Client: The site on my target, the putative sensory subunit of a low CO2-induced protein complex from the Terrabacteria group, mixes greasy side chains with backbone groups that need hydrogen-bond partners. How can a 92-residue minibinder satisfy both?

The target sequence is MYLNLARILTYHVVAGKLMKADLAKVNSVISLEGSPISIDCSDGFEVKNATVIAADIEADNGVIHVIDNVILMG

The starting binder is SKINFFFVPKDEDDKKIAKKLEKLKDASEDTDDLEELADLVYDVLKTIIDGIKSAVKKYLKDKKISKKQKKALANFLLSLDEVVKEAEAAAS

Backbone model:
């Protein structure tokens, strides 16, 4: 059970339609991994301990928010 | 690991990424077969990153963005290759 990559990857995935505007309406979201990710849009756009450097990038398979650091549960 | 993105999959992509993600979640909760888990991580991650690369490259071409943001996205694209290599090594 030490393969952290699966847990890290699933922590960076959230189901639903979550553009920046949607994320600004909540204090947290539940990751695919099951742990909460705190959202703070009061001064910029932060997810847990990272800053979103490019939001609302639409790919064929989903929406991507590029962050300046990996986020970890706990 | 340098997963420097937050991904929200499309609901309509059931036979591609959404199904793969559900399978990955189920496998991550079941620890009987670490080799299967590593293969699935690679498959899911590669699929997501291919889409990210295409979208970010297009975003860099068609959008007026700041020099700071452009540099950060270029570095992000480079880091995606490292993430794929990490997942591939784990799956081998």
């Amino acid at each position: 059970m030490y393969l952290n990559l699966a847990r890290i990857l699933t922590y960076h995935v959230v189901a639903g339609k979550l553009m920046k505007a949607d994320l600004a309406k909540v204090n947290s979201v539940i990751s695919l991994e099951g742990s909460p990710i705190s959202i703070d849009c009061s001064d910029g756009f932060e997810v847990k301990n990272a800053t979103v450097i490019a939001a609302d990038i639409e790919a064929d398979n989903g929406v991507i928010h590029v962050i300046d650091n990996v986020i970890l549960m706990g | 690991s340098k997963i420097n993105f937050f991904f929200v999959p499309k609901d309509e992509d059931d036979k591609k990424i959404a199904k793969k993600l559900e399978k990955l979640k189920d496998a991550s909760e079941d620890t009987d077969d670490l080799e299967e888990l590593a293969d699935l991580v690679y498959d899911v991650l590669k699929t997501i990153i291919d889409g990210i690369k295409s979208a970010v490259k297009k975003y860099l071409k068609d959008k007026k963005i700041s020099k700071k943001q452009k540099k950060a996205l270029a570095n992000f694209l480079l880091s995606l290759d490292e993430v794929v290599k990490e997942a591939e090594a784990a799956a081998s």

Consultant: All the structures and binding outcomes here come from computation rather than measurement. At the start, the binder's strand pairs with target backbone at H12, V14, V63 and H65, while its helices cover nonpolar residues such as target L9, I57 and V66. Each round is compared with the parent sequence, the best design so far, which changes only when I say so.

Client: What do I to F at position 3 and P to I at position 9 do to binding?

Consultant: They are predicted to weaken it. Binder F3 adds contact with target L5, and binder I9, which has the backbone NH that proline lacks, pairs with target V14 and G16. However, hydrogen bonds from binder N4 to target V70 and binder K10 to target D60 disappear, perhaps outweighing those gains.

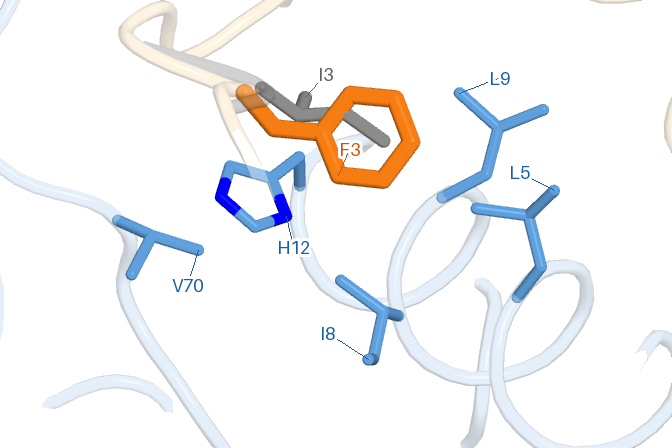
I to F at position 3 beside target L5, I8, L9 and H12, with the old side chain gray, the new one orange and target residues blue. Only one of the repeated predictions is pictured each time, with dashes for its possible hydrogen bonds; only those that persist from model to model count as bonds in the text.

Client: Consider I to F at position 3, I to L at position 17 and G to N at position 51. Do they raise, lower or preserve binding?

Consultant: They lower it in the model. Binder helix residues L17 and N51 settle against target N61, which their predecessors only grazed. Yet binder N4 again loses its bond to target V70, and binder F6 leaves target H12.

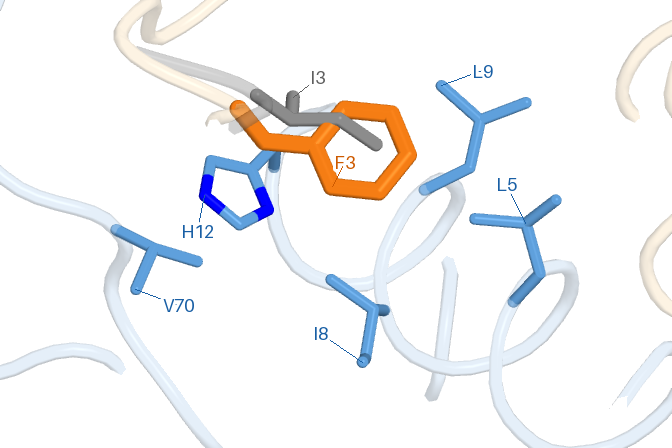
I to F at position 3 among target L5, I8, L9, H12 and V70.

Client: Tell me whether F to Y at position 6 with K to R at position 10 gains or loses affinity.

Consultant: Predicted affinity falls sharply, and no reliable bound arrangement emerges. In the parent sequence, binder F6 lies against target V14, L23 and I37, greasy surroundings that may suit a hydroxyl poorly. Replacing binder K10 could also disturb its bonds to target D60 and N61.

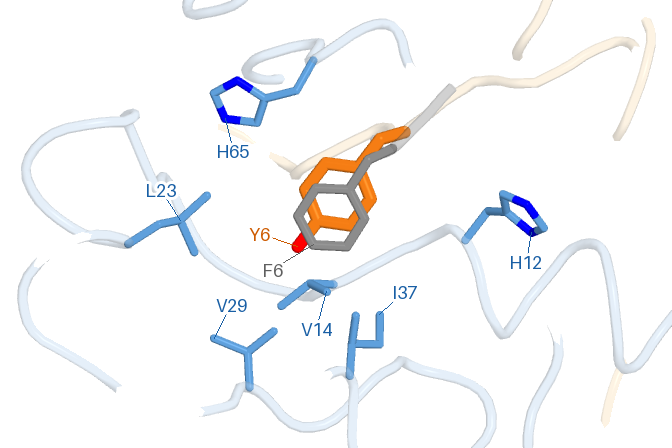
F to Y at position 6 near target H12, V14, L23, I37 and H65.

Client: What do S to W at position 1 and L to W at position 21 do?

Consultant: They greatly weaken predicted binding. Binder W1 meets target L5, while W21, on the binder's first helix, gives up target V13 and spreads toward R7, T10 and E33. Backbone bonds to target H12 and V70 are lost, suggesting that the added bulk shifts the binder.

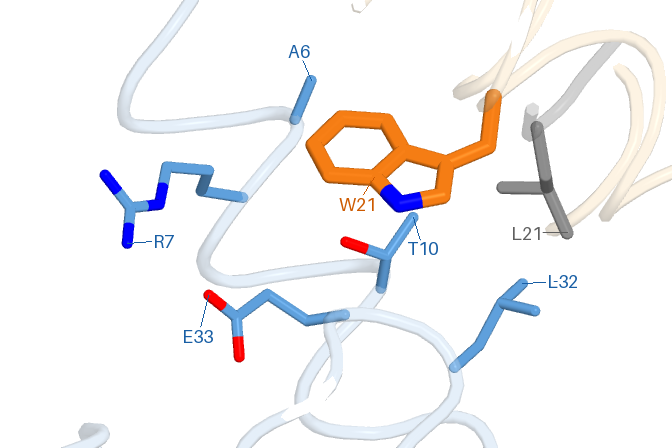
L to W at position 21 near target R7, T10, L32 and E33, with the old binder laid onto the new pose.

Client: Consider I to F at position 3, F to L at position 6 and L to F at position 45. Which way does binding move?

Consultant: Down, by prediction. Binder F3 reaches target L5, but the smaller binder L6 loses target L23 and I37. Binder F45 simply meets target L9, as leucine did. No single change can be blamed.

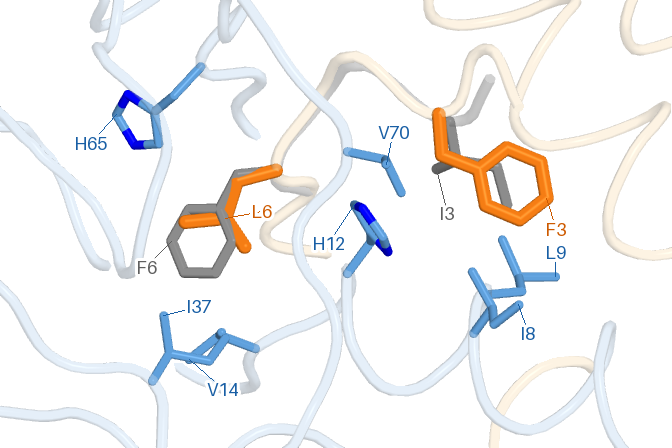
F to L at position 6 and I to F at position 3 near target L9, H12, V14 and H65.

Client: Tell me whether L to M at position 24 with Y to A at position 59 gains or loses affinity.

Consultant: It loses heavily in the prediction, with no dependable placement. Binder L24 normally covers target L9 and T10, and binder Y59 covers target I57. Flexible methionine and tiny alanine may loosen both helix contacts.

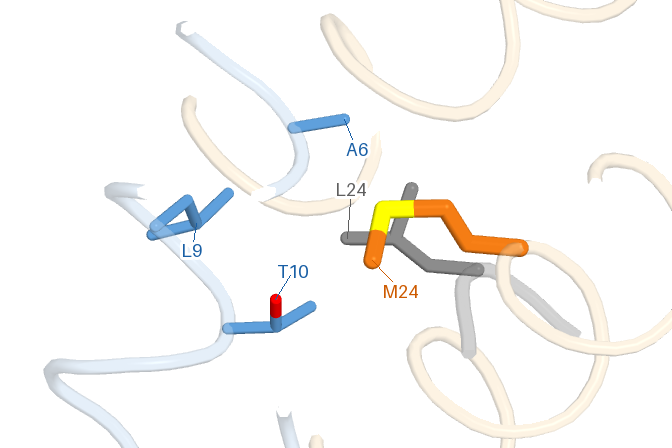
L to M at position 24 near target A6, L9 and T10, with the variant laid onto the earlier design's pose.

Client: What do F to L at position 6, I to L at position 17 and A to K at position 38 do?

Consultant: They strengthen predicted binding, and this becomes the parent sequence. Binder L6 gives up target L23 and I37 but keeps its backbone bond to H65. Binder L17 rests on target N61, and binder K38 reaches target Y2, where alanine had no lasting contact. Lysine's long chain can lie along an aromatic ring, though the credit belongs to the set.

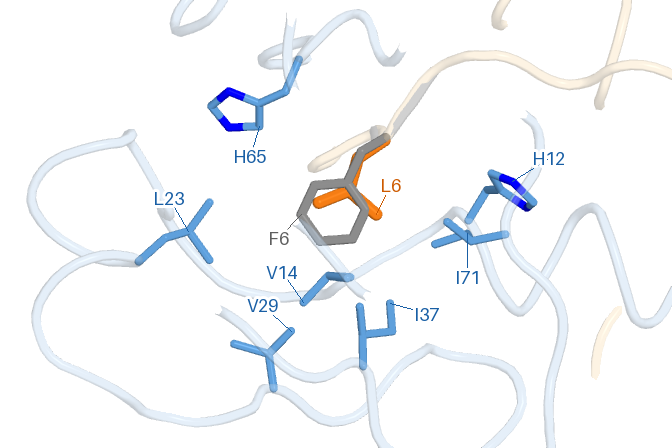
F to L at position 6 near target H12, V14, L23, I37 and H65.

Client: Consider I to F at position 3, V to S at position 8 and L to F at position 45. Is binding raised, lowered or preserved?

Consultant: It is lowered greatly in the model. Binder S8 adds hydrogen bonds to target backbone at V14, G16 and L18, binder F3 adds target L5 and V70, and binder F45 stays on target L9. Binder V56 leaves target I57, but the contacts hardly explain so large a drop.

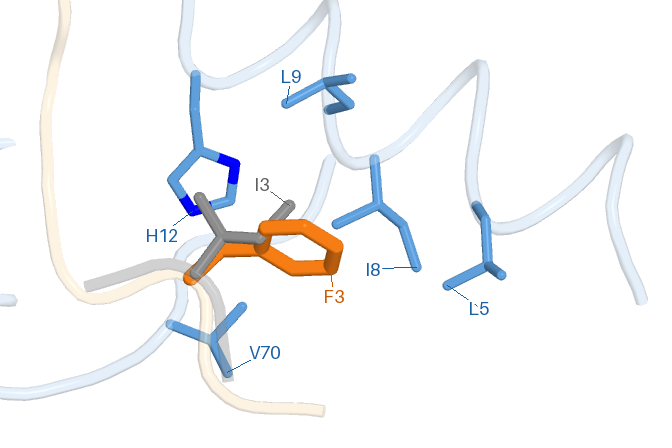
I to F at position 3 beside target L5, I8, L9, H12 and V70.

Client: Tell me how affinity fares with N to D at position 4, K to R at position 10 and L to I at position 21.

Consultant: It is predicted to plunge, leaving no trustworthy complex. Binder N4 bonds to target V70's backbone in the parent sequence, and aspartate's side chain cannot donate a hydrogen bond. The other changes could disturb contacts with target D60 and L32.

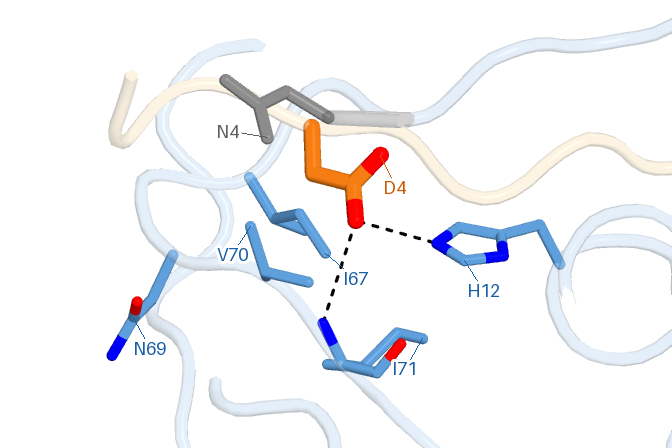
N to D at position 4 near target I67, N69 and V70.

Client: What do S to I at position 28 and L to F at position 45 do?

Consultant: They weaken computed binding. Binder I28 extends from target A6 to L3, R7 and T10, and binder F45 adds target L5. Binder L24 loses target L9, so the larger side chains may be displacing existing packing.

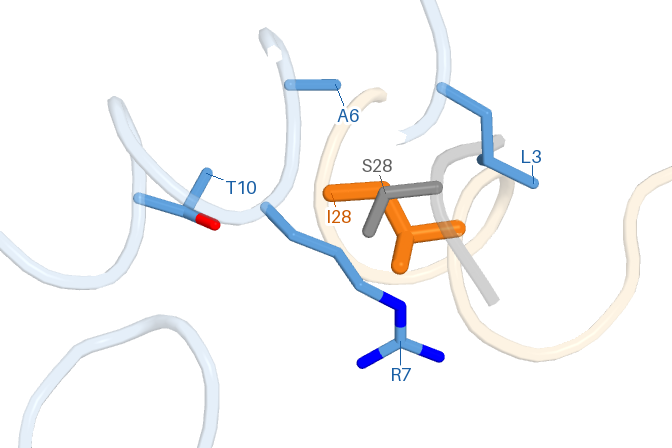
S to I at position 28 against target L3, A6, R7 and T10.

Client: Consider F to Y at position 7, P to F at position 9 and V to Q at position 44. What happens to binding?

Consultant: The prediction is far lower. Binder F9 gains backbone pairing with target V14 and G16, but binder Y7 trades target N61 and G62 for I64. Polar Q44 of the binder abandons target L9, plausibly leaving that greasy side chain less well covered.

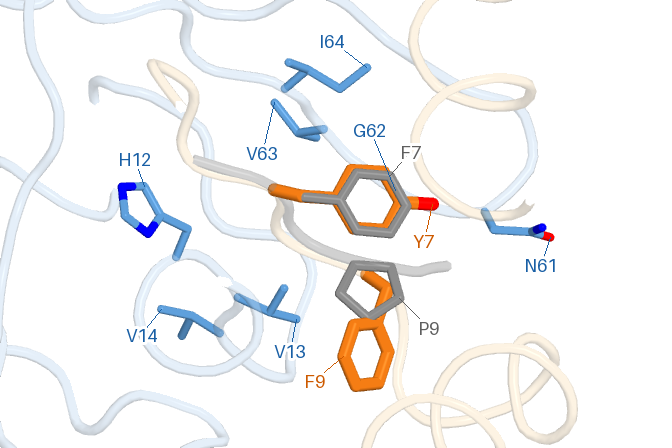
F to Y at position 7 and P to F at position 9 near target V13, V14, G62 and I64.

Client: Tell me whether V to S at position 8 with P to I at position 9 gains or loses affinity.

Consultant: It gains predicted affinity and becomes the parent sequence. Binder S8 bonds to target backbone at G16 and L18, binder I9 pairs with target V14 and G16, and binder D14 now bonds to target N61. A small hydroxyl and a freed backbone NH seem to suit this stretch together, although each appeared earlier in a losing combination.

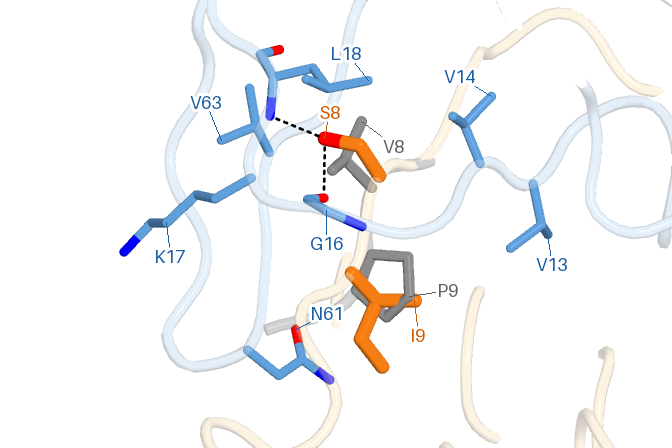
V to S at position 8 and P to I at position 9 beside target V14, G16, L18 and V63.

Client: What do F to I at position 5, L to D at position 6 and A to L at position 55 do?

Consultant: They weaken predicted binding severely, and no credible complex forms. Aspartate puts a charge where binder L6 meets target V14, probably a costly burial. The binder also loses a strand ring and may crowd target A59 with leucine.

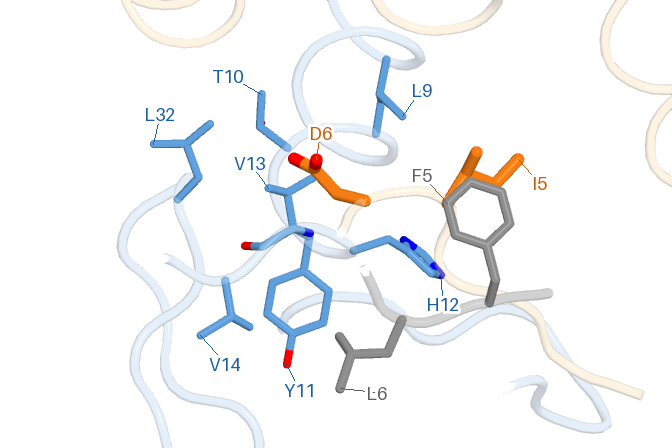
L to D at position 6 and F to I at position 5 near target H12, V13 and V14, with the variant laid onto the earlier design's pose.

Client: Consider F to K at position 5, E to D at position 29 and A to L at position 91. Do they raise or lower binding?

Consultant: They lower it drastically in the model, with no settled arrangement. Binder F5 only brushes the target, so its ring may support the binder's own fold. Binder E29 has no lasting target contact, but replacing binder A91 could upset its backbone bond to target Y2.

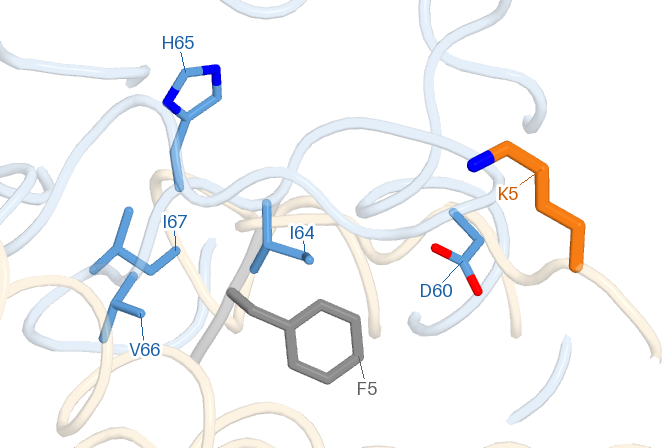
F to K at position 5 near target I64, H65, V66 and I67, with the variant laid onto the earlier design's pose.

Client: Tell me whether I to F at position 3 with S to I at position 28 gains or loses affinity.

Consultant: It loses predicted affinity. Binder F3 adds target L5, I8 and a backbone bond to H12, while binder I28 adds target L3 and R7. Contacts with target V14 and N61 are lost elsewhere in the binder, but the cause remains unclear.

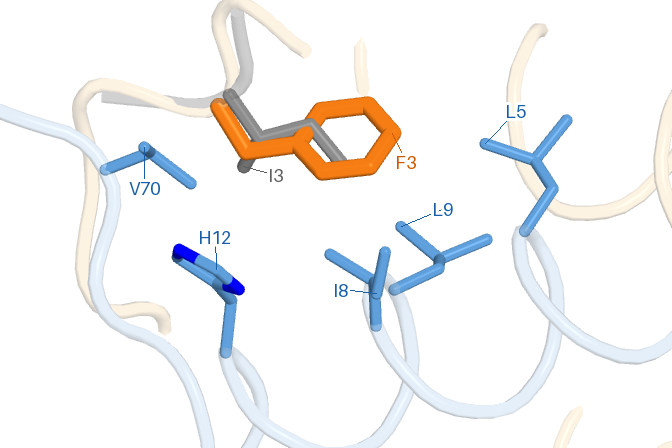
I to F at position 3 among target L5, I8, L9 and H12.

Client: What do I to E at position 52, F to Y at position 76 and A to R at position 87 do?

Consultant: They greatly weaken modelled binding. Binder E52 and Y76 still touch target I64 and V66, but bring a charge and a hydroxyl to nonpolar partners, probably at a cost in shedding water. Binder R87 loses alanine's backbone bond to target Y2.

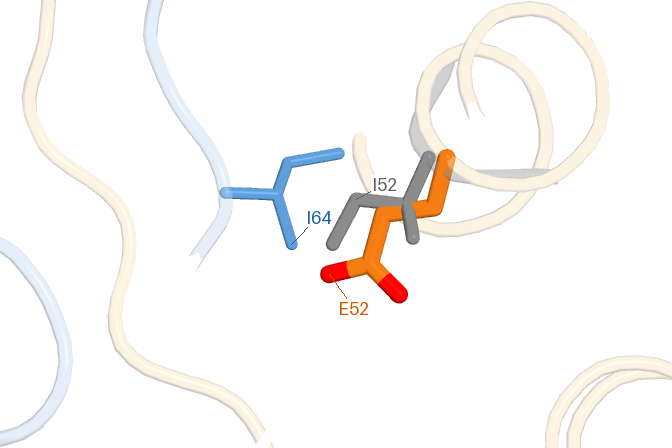
I to E at position 52 beside target I64.

Client: Consider I to Q at position 3, F to Y at position 5 and A to N at position 72. Is binding raised, lowered or preserved?

Consultant: It is predicted to be much lower, with no convincing placement. All three add polarity near greasy target residues: binder position 3 by L9, position 5 by I64 and V66, and position 72 by I53. Any could contribute.

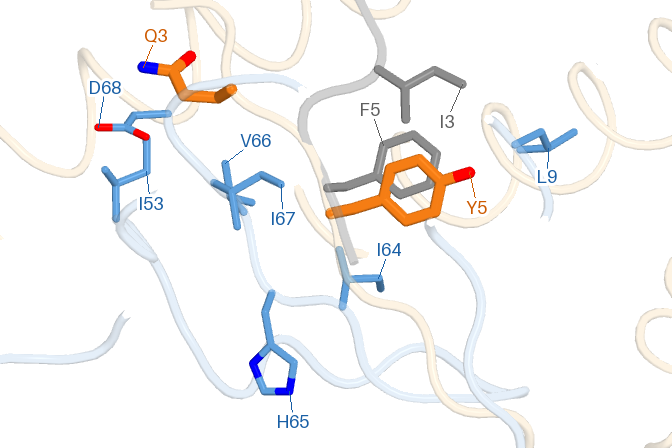
I to Q at position 3 and F to Y at position 5 near target L9, I64 and V66, with the variant laid onto the earlier design's pose.

Client: Tell me how affinity fares with I to F at position 3, D to P at position 11 and G to N at position 51.

Consultant: Predicted affinity rises, making this the parent sequence. Binder F3 adds target L5, I8 and a backbone bond to H12, and binder N51 hydrogen-bonds to target N61. Binder P11 only skims target G16 but may stiffen its loop. Since F3 and N51 also appeared in losing binders, context seems to matter.

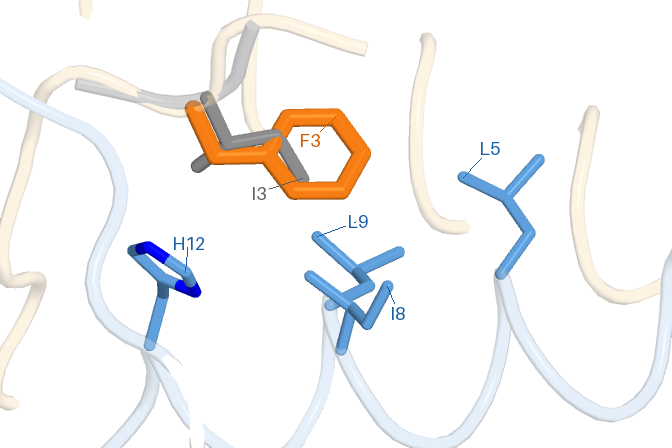
I to F at position 3 against target L5, I8, L9 and H12.

Client: Which design is best overall, and what does this target want?

Consultant: That last one, with a confidently modelled interface and far better predicted binding than the start.

Its sequence is SKFNFLFSIKPEDDKKLAKKLEKLKDASEDTDDLEELKDLVYDVLKTIIDNIKSAVKKYLKDKKISKKQKKALANFLLSLDEVVKEAEAAAS

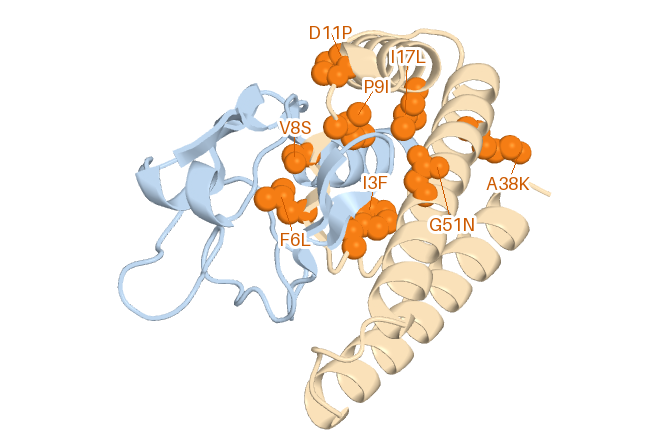
The whole final complex, with the target pale blue, the binder pale orange and side chains that differ from the start as orange spheres.

Consultant: The predictions favor backbone pairing flanked by nonpolar packing. Binder positions 3, 4 and 6 through 10 bond to target backbone, with a small hydroxyl at 8 and a free backbone NH at 9 working as a pair. Nonpolar side chains suit binder positions 3, 5, 6 and 7. On the helices, binder L21, L24, V41 and L45 cover target L32, A6, L5 and L9, while binder I52, Y59, L73 and F76 cover target I64, I57 and V66. Binder D14 and N51 give target N61 polar partners, and binder K38 lies against target Y2.

The predictions disfavor combinations that put charges or polar groups against the greasy patches, add bulk at binder positions 21, 28 or 45, or replace binder N4, F5 or K10. Because changes always came in groups, these preferences are inferences, and extra contacts alone do not ensure better predicted binding.